Q: The target is a NIPSNAP domain-containing protein from Actinomycetes, possibly a single domain of it: MSTVQLRRYQVKSGEMEGFVERWHLVLPARQQYGFEVLFAFVDRSTNQFVWAVSYEGDSDDFDAAEKRLMESPEGAAIRAEYQAADHRGRLPVELLDDMFITKVDVLHQIWPTT

The starting nanobody is: QVQLVESGGGLVQPGGSLRLSCAASGFTIDNSIIAWFRQAPGKEREGVSWLYTEDDYTTYVDSVKDRFTISRHNANNTVYLQMNMLKPEDTAIYYCAAIDFDDRGNGISIKRYWGQGTQVTVSS

Predicted starting complex, target first:
Amino acid sequence: MSTVQLRRYQVKSGEMEGFVERWHLVLPARQQYGFEVLFAFVDRSTNQFVWAVSYEGDSDDFDAAEKRLMESPEGAAIRAEYQAADHRGRLPVELLDDMFITKVDVLHQIWPTT
Amino acid sequence: QVQLVESGGGLVQPGGSLRLSCAASGFTIDNSIIAWFRQAPGKEREGVSWLYTEDDYTTYVDSVKDRFTISRHNANNTVYLQMNMLKPEDTAIYYCAAIDFDDRGNGISIKRYWGQGTQVTVSS
Repeated sequence: MSTVQLRRYQVKSGEMEGFVERWHLVLPARQQYGFEVLFAFVDRSTNQFVWAVSYEGDSDDFDAAEKRLMESPEGAAIRAEYQAADHRGRLPVELLDDMFITKVDVLHQIWPTT
Repeated sequence: QVQLVESGGGLVQPGGSLRLSCAASGFTIDNSIIAWFRQAPGKEREGVSWLYTEDDYTTYVDSVKDRFTISRHNANNTVYLQMNMLKPEDTAIYYCAAIDFDDRGNGISIKRYWGQGTQVTVSS
């Protein structure tokens, strides 16, 4: 049984490449802690970045694993990247017009069957 | 309904100190990034300091590290920027901003709010 979290980002015009570069920097730490990236897409028609992660277990297992990651040295590197201002004094969240991150207990996986 | 109200700006000599305040109303700062930005004449607005209210993590641009301290006081829903060892290059309009992580039932999104700004002038 796997738990999935979907993340959607409406990126400001001209900022997608920088946003994706910063995203790549945090990926290894998540993989080390058992999170699997199901997909990651840039939708150029809407200028959205969309990606999903899964973890083996239920939503409580997912939340516990994320806590272990974020309390770890590797999680500190993730926080540092998401909290690092660029040369213009902008955080990654400031490159966005909007975002939506699903709660981990909301998505119902219909395929593959679990 | 959401308001951010800054206070504490003024004129100070180099090496002096000021404490800026940002009082938030219309939302609770429990799951937010509260930030101070500044804009010097003829320059783009730049971030100065951020407080992540979920875990009280703080961060700063390099030019203000060890001189500026962001903090909060939950009883009055207020965030502070203590500015020490002020330099002429710190002269700017300082803005309080909030990025509120809005719980929309089945997910989390963001809302952004800005204060009106307070002038800080550092000159001999």

How does it sit?

A: Structures and binding effects here all come from computation, not measurement. Numbering runs sequentially along each chain, with no antibody scheme.

CDR3 follows a target strand, with backbone hydrogen bonds from N106 to target K103 and from I108 to target I101. Binder D103 forms a salt bridge with target K103, and binder R112 hydrogen-bonds to the backbone of target V93, L96 and D97. Nearby, binder I33 and W50 cover target L91, while Y52 and Y57 of CDR2 rest against target Q83.

Q: What happens with Y52T and I99V?

A: The pair ranks far worse. Binder Y52 touches target Q83, and I99 in CDR3 touches target V93. Both replacements are smaller and may leave gaps, but the variant cannot be placed reliably, and neither mutation can be singled out.

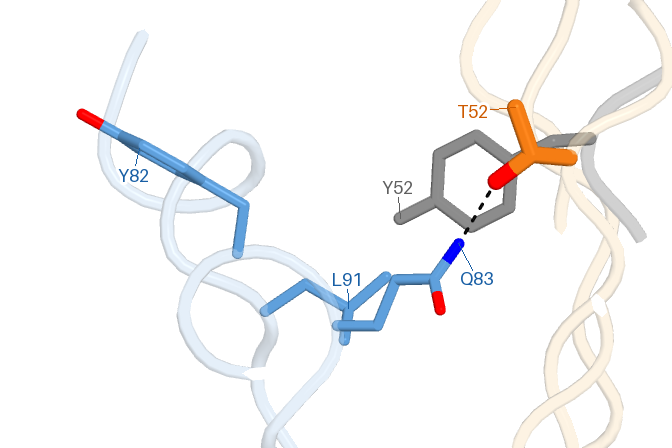
Y52T near target Y82, Q83 and L91, with the old side chain gray, the new one orange and target residues blue. Here and below, any dashes link polar atoms that lie close in one sampled model; the text goes by what most predictions agree on, which may be fewer bonds.

Q: And D103K in CDR3?

A: Predicted binding is weaker. The mutation replaces a salt-bridge partner of target K103 with a like charge. Repulsion is plausible, though the new pose is too uncertain to show it.

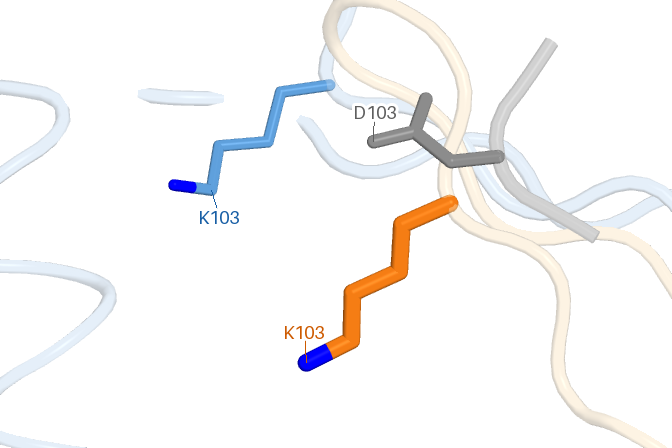
Binder D103K beside target K103.

Q: What about G105D with I108L?

A: This step scores below the incumbent, still the starting design. Binder G105 and I108 make backbone hydrogen bonds to target K103 and I101. Losing glycine's flexibility or isoleucine's strand preference could disturb that pairing, but no dependable pose emerges.

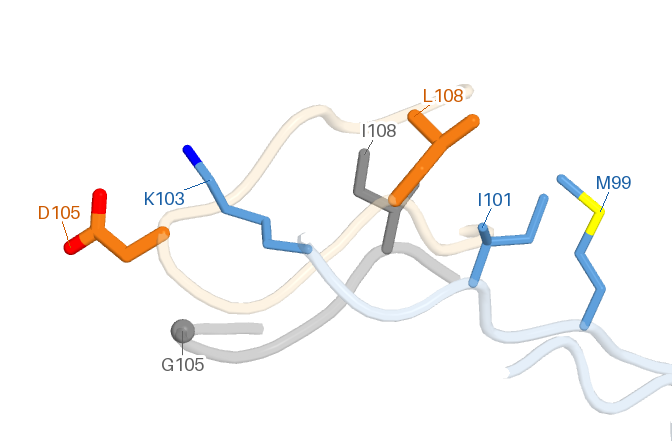
G105D and I108L with target M99, I101 and K103.

Q: How do I33T, F101V, N106S and R112K fare together?

A: They are predicted to destabilize the complex severely. The original residues touch target L91, M99, K103 and the backbone around L96, respectively. With so much altered and no trustworthy pose, the cause stays open.

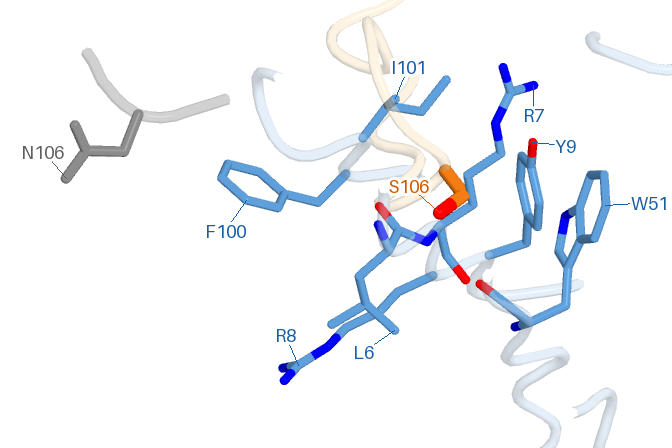
N106S, with the variant laid onto the earlier pose, near target R8, Y9, F100 and I101.

Q: What does S109R do?

A: It is predicted to be helpful and becomes the incumbent. Serine only grazes the target strand, whereas arginine forms a salt bridge with target D98 and lies against F100. Length and positive charge seem to suit this acidic spot beside a ring. Binder D103 meanwhile trades its salt bridge with target K103 for a backbone hydrogen bond.

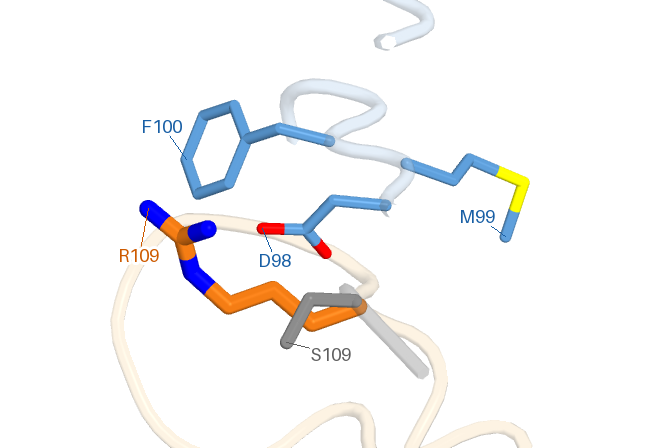
S109R with target D98, M99 and F100.

Q: And Y52F in CDR2?

A: Predicted binding is stronger, so it is carried forward. The ring keeps its contact with target Q83 and now meets L91, while binder D55 gains a hydrogen bond to Q83. Removing the hydroxyl probably lets the ring settle closer to the nonpolar leucine.

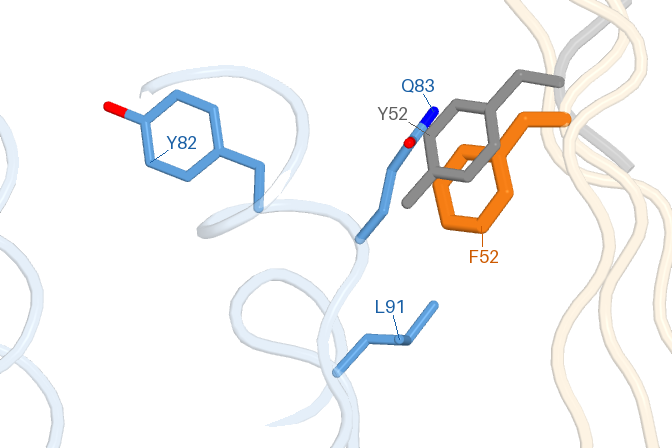
Y52F with target Y82, Q83 and L91.

Q: What comes of Y57V with G107H?

A: The pair ranks better, and both are kept. Valine still touches target Q83, and binder T59 gains a hydrogen bond to that residue's backbone. In CDR3, histidine rests on target F100, I101 and T102, which glycine only brushes. Either mutation could be responsible.

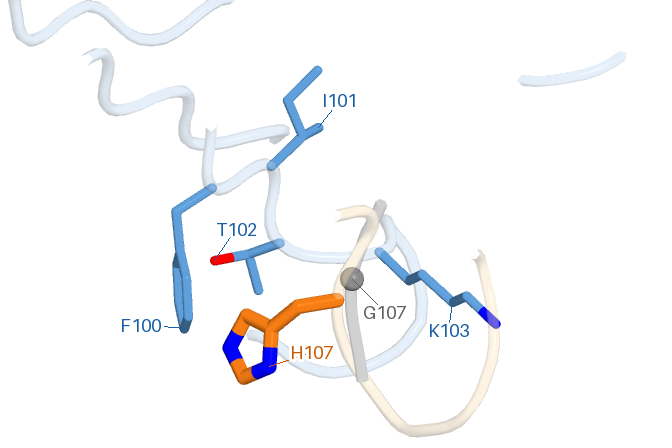
G107H alongside target F100, I101, T102 and K103.

Q: How about R109Y?

A: It is predicted to be harmful. Tyrosine gives up the salt bridge to target D98 and the contact with F100, and binder D103 and H107 also lose contacts along the strand. Bulk alone apparently cannot replace arginine's charge and reach.

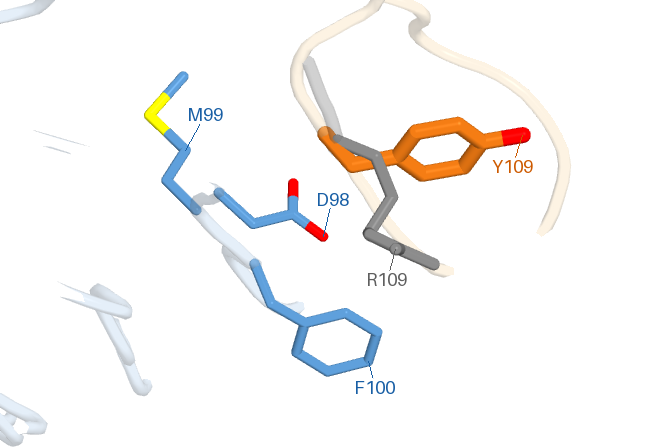
R109Y near target D98, M99 and F100.

Q: What of F52Y, D55Q, F101V and R112K?

A: The variant scores far below the incumbent. F52Y undoes an earlier gain, while the others alter residues touching target Q83, V93, M99 and the backbone around L96. The pose is unreliable. F101V and R112K also appear in an earlier large drop, which raises suspicion without isolating either.

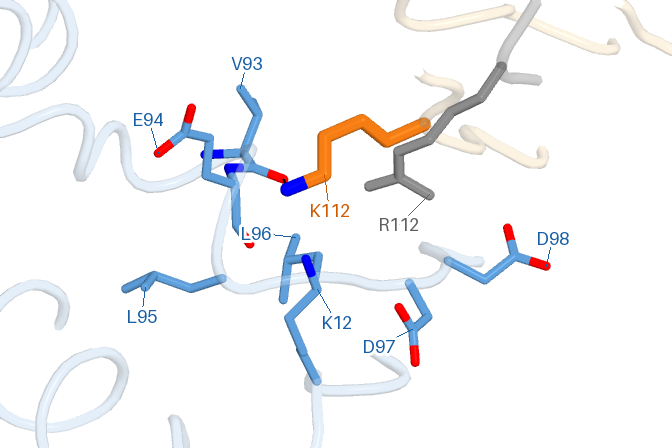
R112K near target K12, V93, L96 and D97.

Q: And W50N with I110K?

A: Together they rank worse. In CDR2, tryptophan spans target A85, G89, L91 and E94, but asparagine retains only L91. The lysine in CDR3 hydrogen-bonds to the backbone of target V93, L96 and M99, and binder R112 gains a salt bridge with target E94. These polar gains may not repay the lost ring, though the mutations are not separated.

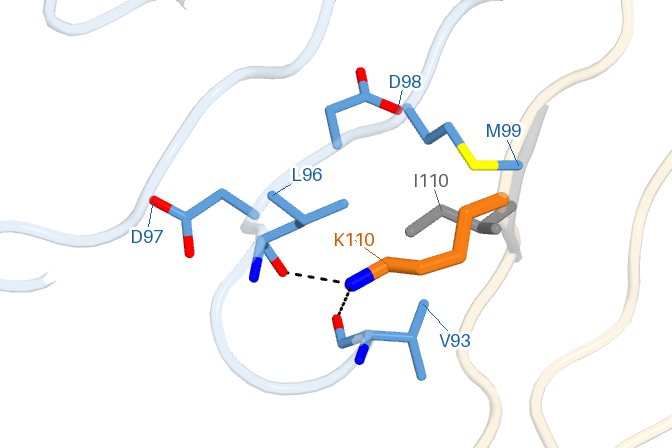
I110K with target V93, L96, D97, D98 and M99.

Q: What does D56G change?

A: It is predicted to be harmless but no help, so the incumbent stays. Neither residue makes a lasting target contact from this CDR2 position.

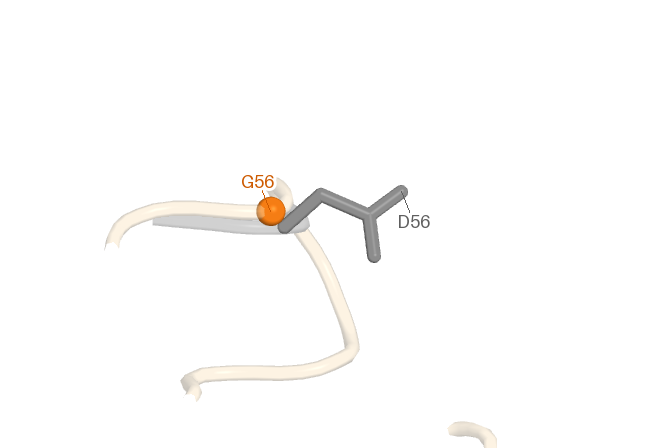
D56G, with no target residue close enough to draw.

Q: And I108V?

A: It ranks about level and is not kept. Valine preserves the backbone hydrogen bond to target I101 but loses the packing against it, while binder I110 picks up target L96. Either branched side chain seems able to support the strand pairing.

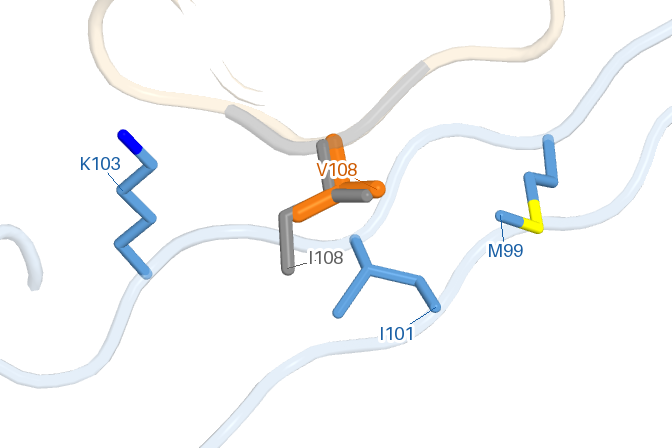
I108V with target M99, I101 and K103.

Q: What about W50Q, F101L, D103T and R112M?

A: Predicted binding is much weaker. The pose shifts, and glutamine meets target P92 and V93 instead of tryptophan's broad patch. Leucine keeps target M99, but threonine hardly reaches target K103, and methionine loses arginine's hydrogen bonds. Binder I33 and F52 both leave target L91. Disruption of that nonpolar cluster may matter, though no single mutation can be blamed.

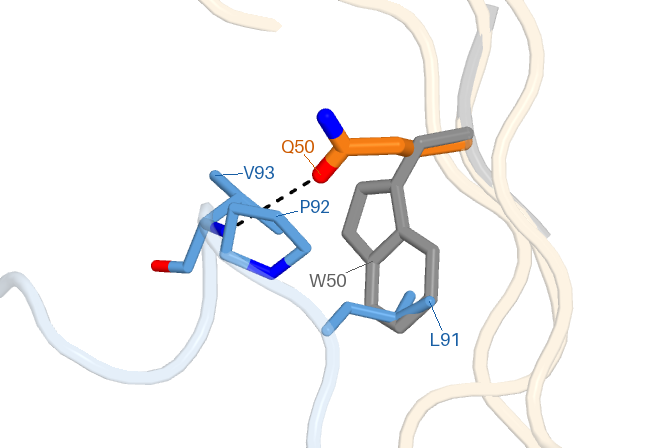
W50Q, with the old binder laid onto the new pose, near target L91, P92 and V93.

Q: How do F52L, F101L, R109L and R112E do?

A: This combination scores below the incumbent. Binder L52 loses target L91, L109 loses the salt bridge to target D98, and L101 only skims target V93. E112 exchanges arginine's hydrogen bonds to the target backbone for a salt bridge with target K12. Giving up two earlier gains plausibly contributes to the drop.

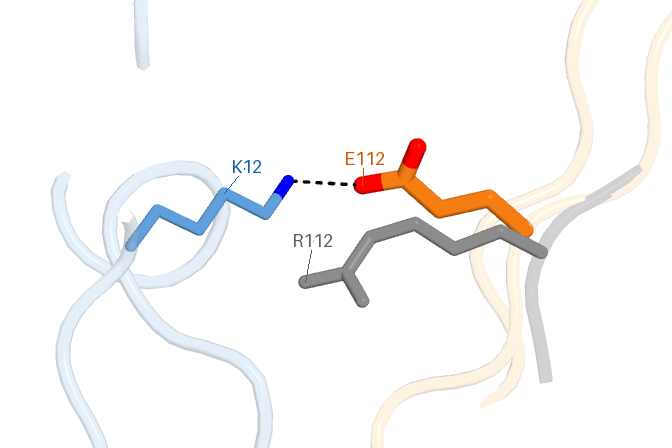
R112E, with the old binder laid onto the new pose, beside target K12.

Q: And D56G, F101L, D102Q and R112E?

A: They are predicted to stabilize the complex and form the new incumbent. E112 again pairs with target K12, L101 has little contact, and positions 56 and 102 make no steady contact before or after. The pose shifts, bringing framework F37 and R45 to target R90 and binder G47 to target G89, while binder D103 releases target K103.

F101L and R112E are shared with the previous step, so keeping F52 and R109 may explain the difference. The K12 salt bridge is a plausible contributor, but it is not isolated.

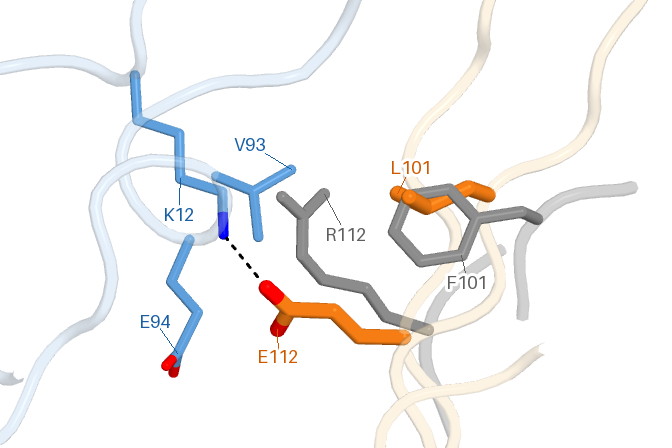
R112E and F101L, with the old binder laid onto the new pose, near target K12, V93 and E94.

Q: What about D55E?

A: Predicted binding is essentially unchanged, and the incumbent stays. The longer glutamate loses the hydrogen bond to target Q83, suggesting that this bond adds little.

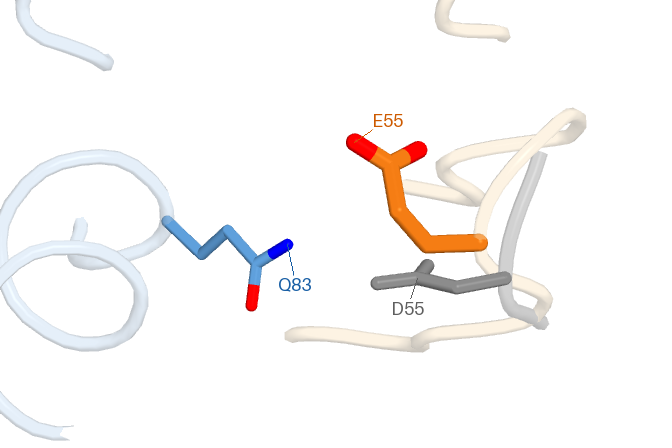
D55E beside target Q83.

Q: Which design is best overall?

A: The one carrying Y52F, D56G, Y57V, F101L, D102Q, G107H, S109R and R112E. It ranks far better than the start and has a confidently predicted interface: QVQLVESGGGLVQPGGSLRLSCAASGFTIDNSIIAWFRQAPGKEREGVSWLFTEDGVTTYVDSVKDRFTISRHNANNTVYLQMNMLKPEDTAIYYCAAIDLQDRGNHIRIKEYWGQGTQVTVSS

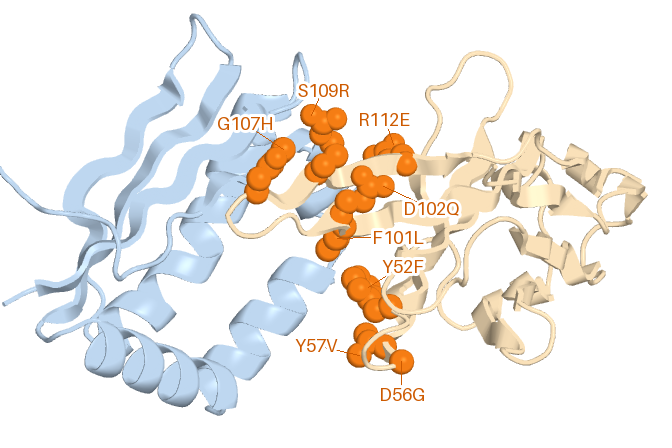
The final complex, with the target pale blue, the binder pale orange and side chains that differ from the start as orange spheres.

Q: So what does this target want from a binder?

A: The predictions favor a CDR3 paired with the target's strand. In the final pose that pairing has slid along, with binder N106, I108 and I110 bonding to the backbone of target I101, M99 and D97. Branched nonpolar residues suit 108 and 110. A long, positive side chain at 109 matches target D98, with H107 alongside on D98 and F100. Glutamate at 112 can meet target K12, though its support comes only from a combination.

Around target L91 and Q83, the predictions favor binder I33, a large aromatic at 50 and phenylalanine at 52, with framework contacts to target G89 and R90. Positions 55 and 56 tolerate the changes tried singly.

They disfavor replacing R109 with an uncharged residue and, at least in the starting pose, putting lysine at binder position 103. Shrinking the rings at 50 or 52 also looks unwise, although that evidence comes only from combined mutations.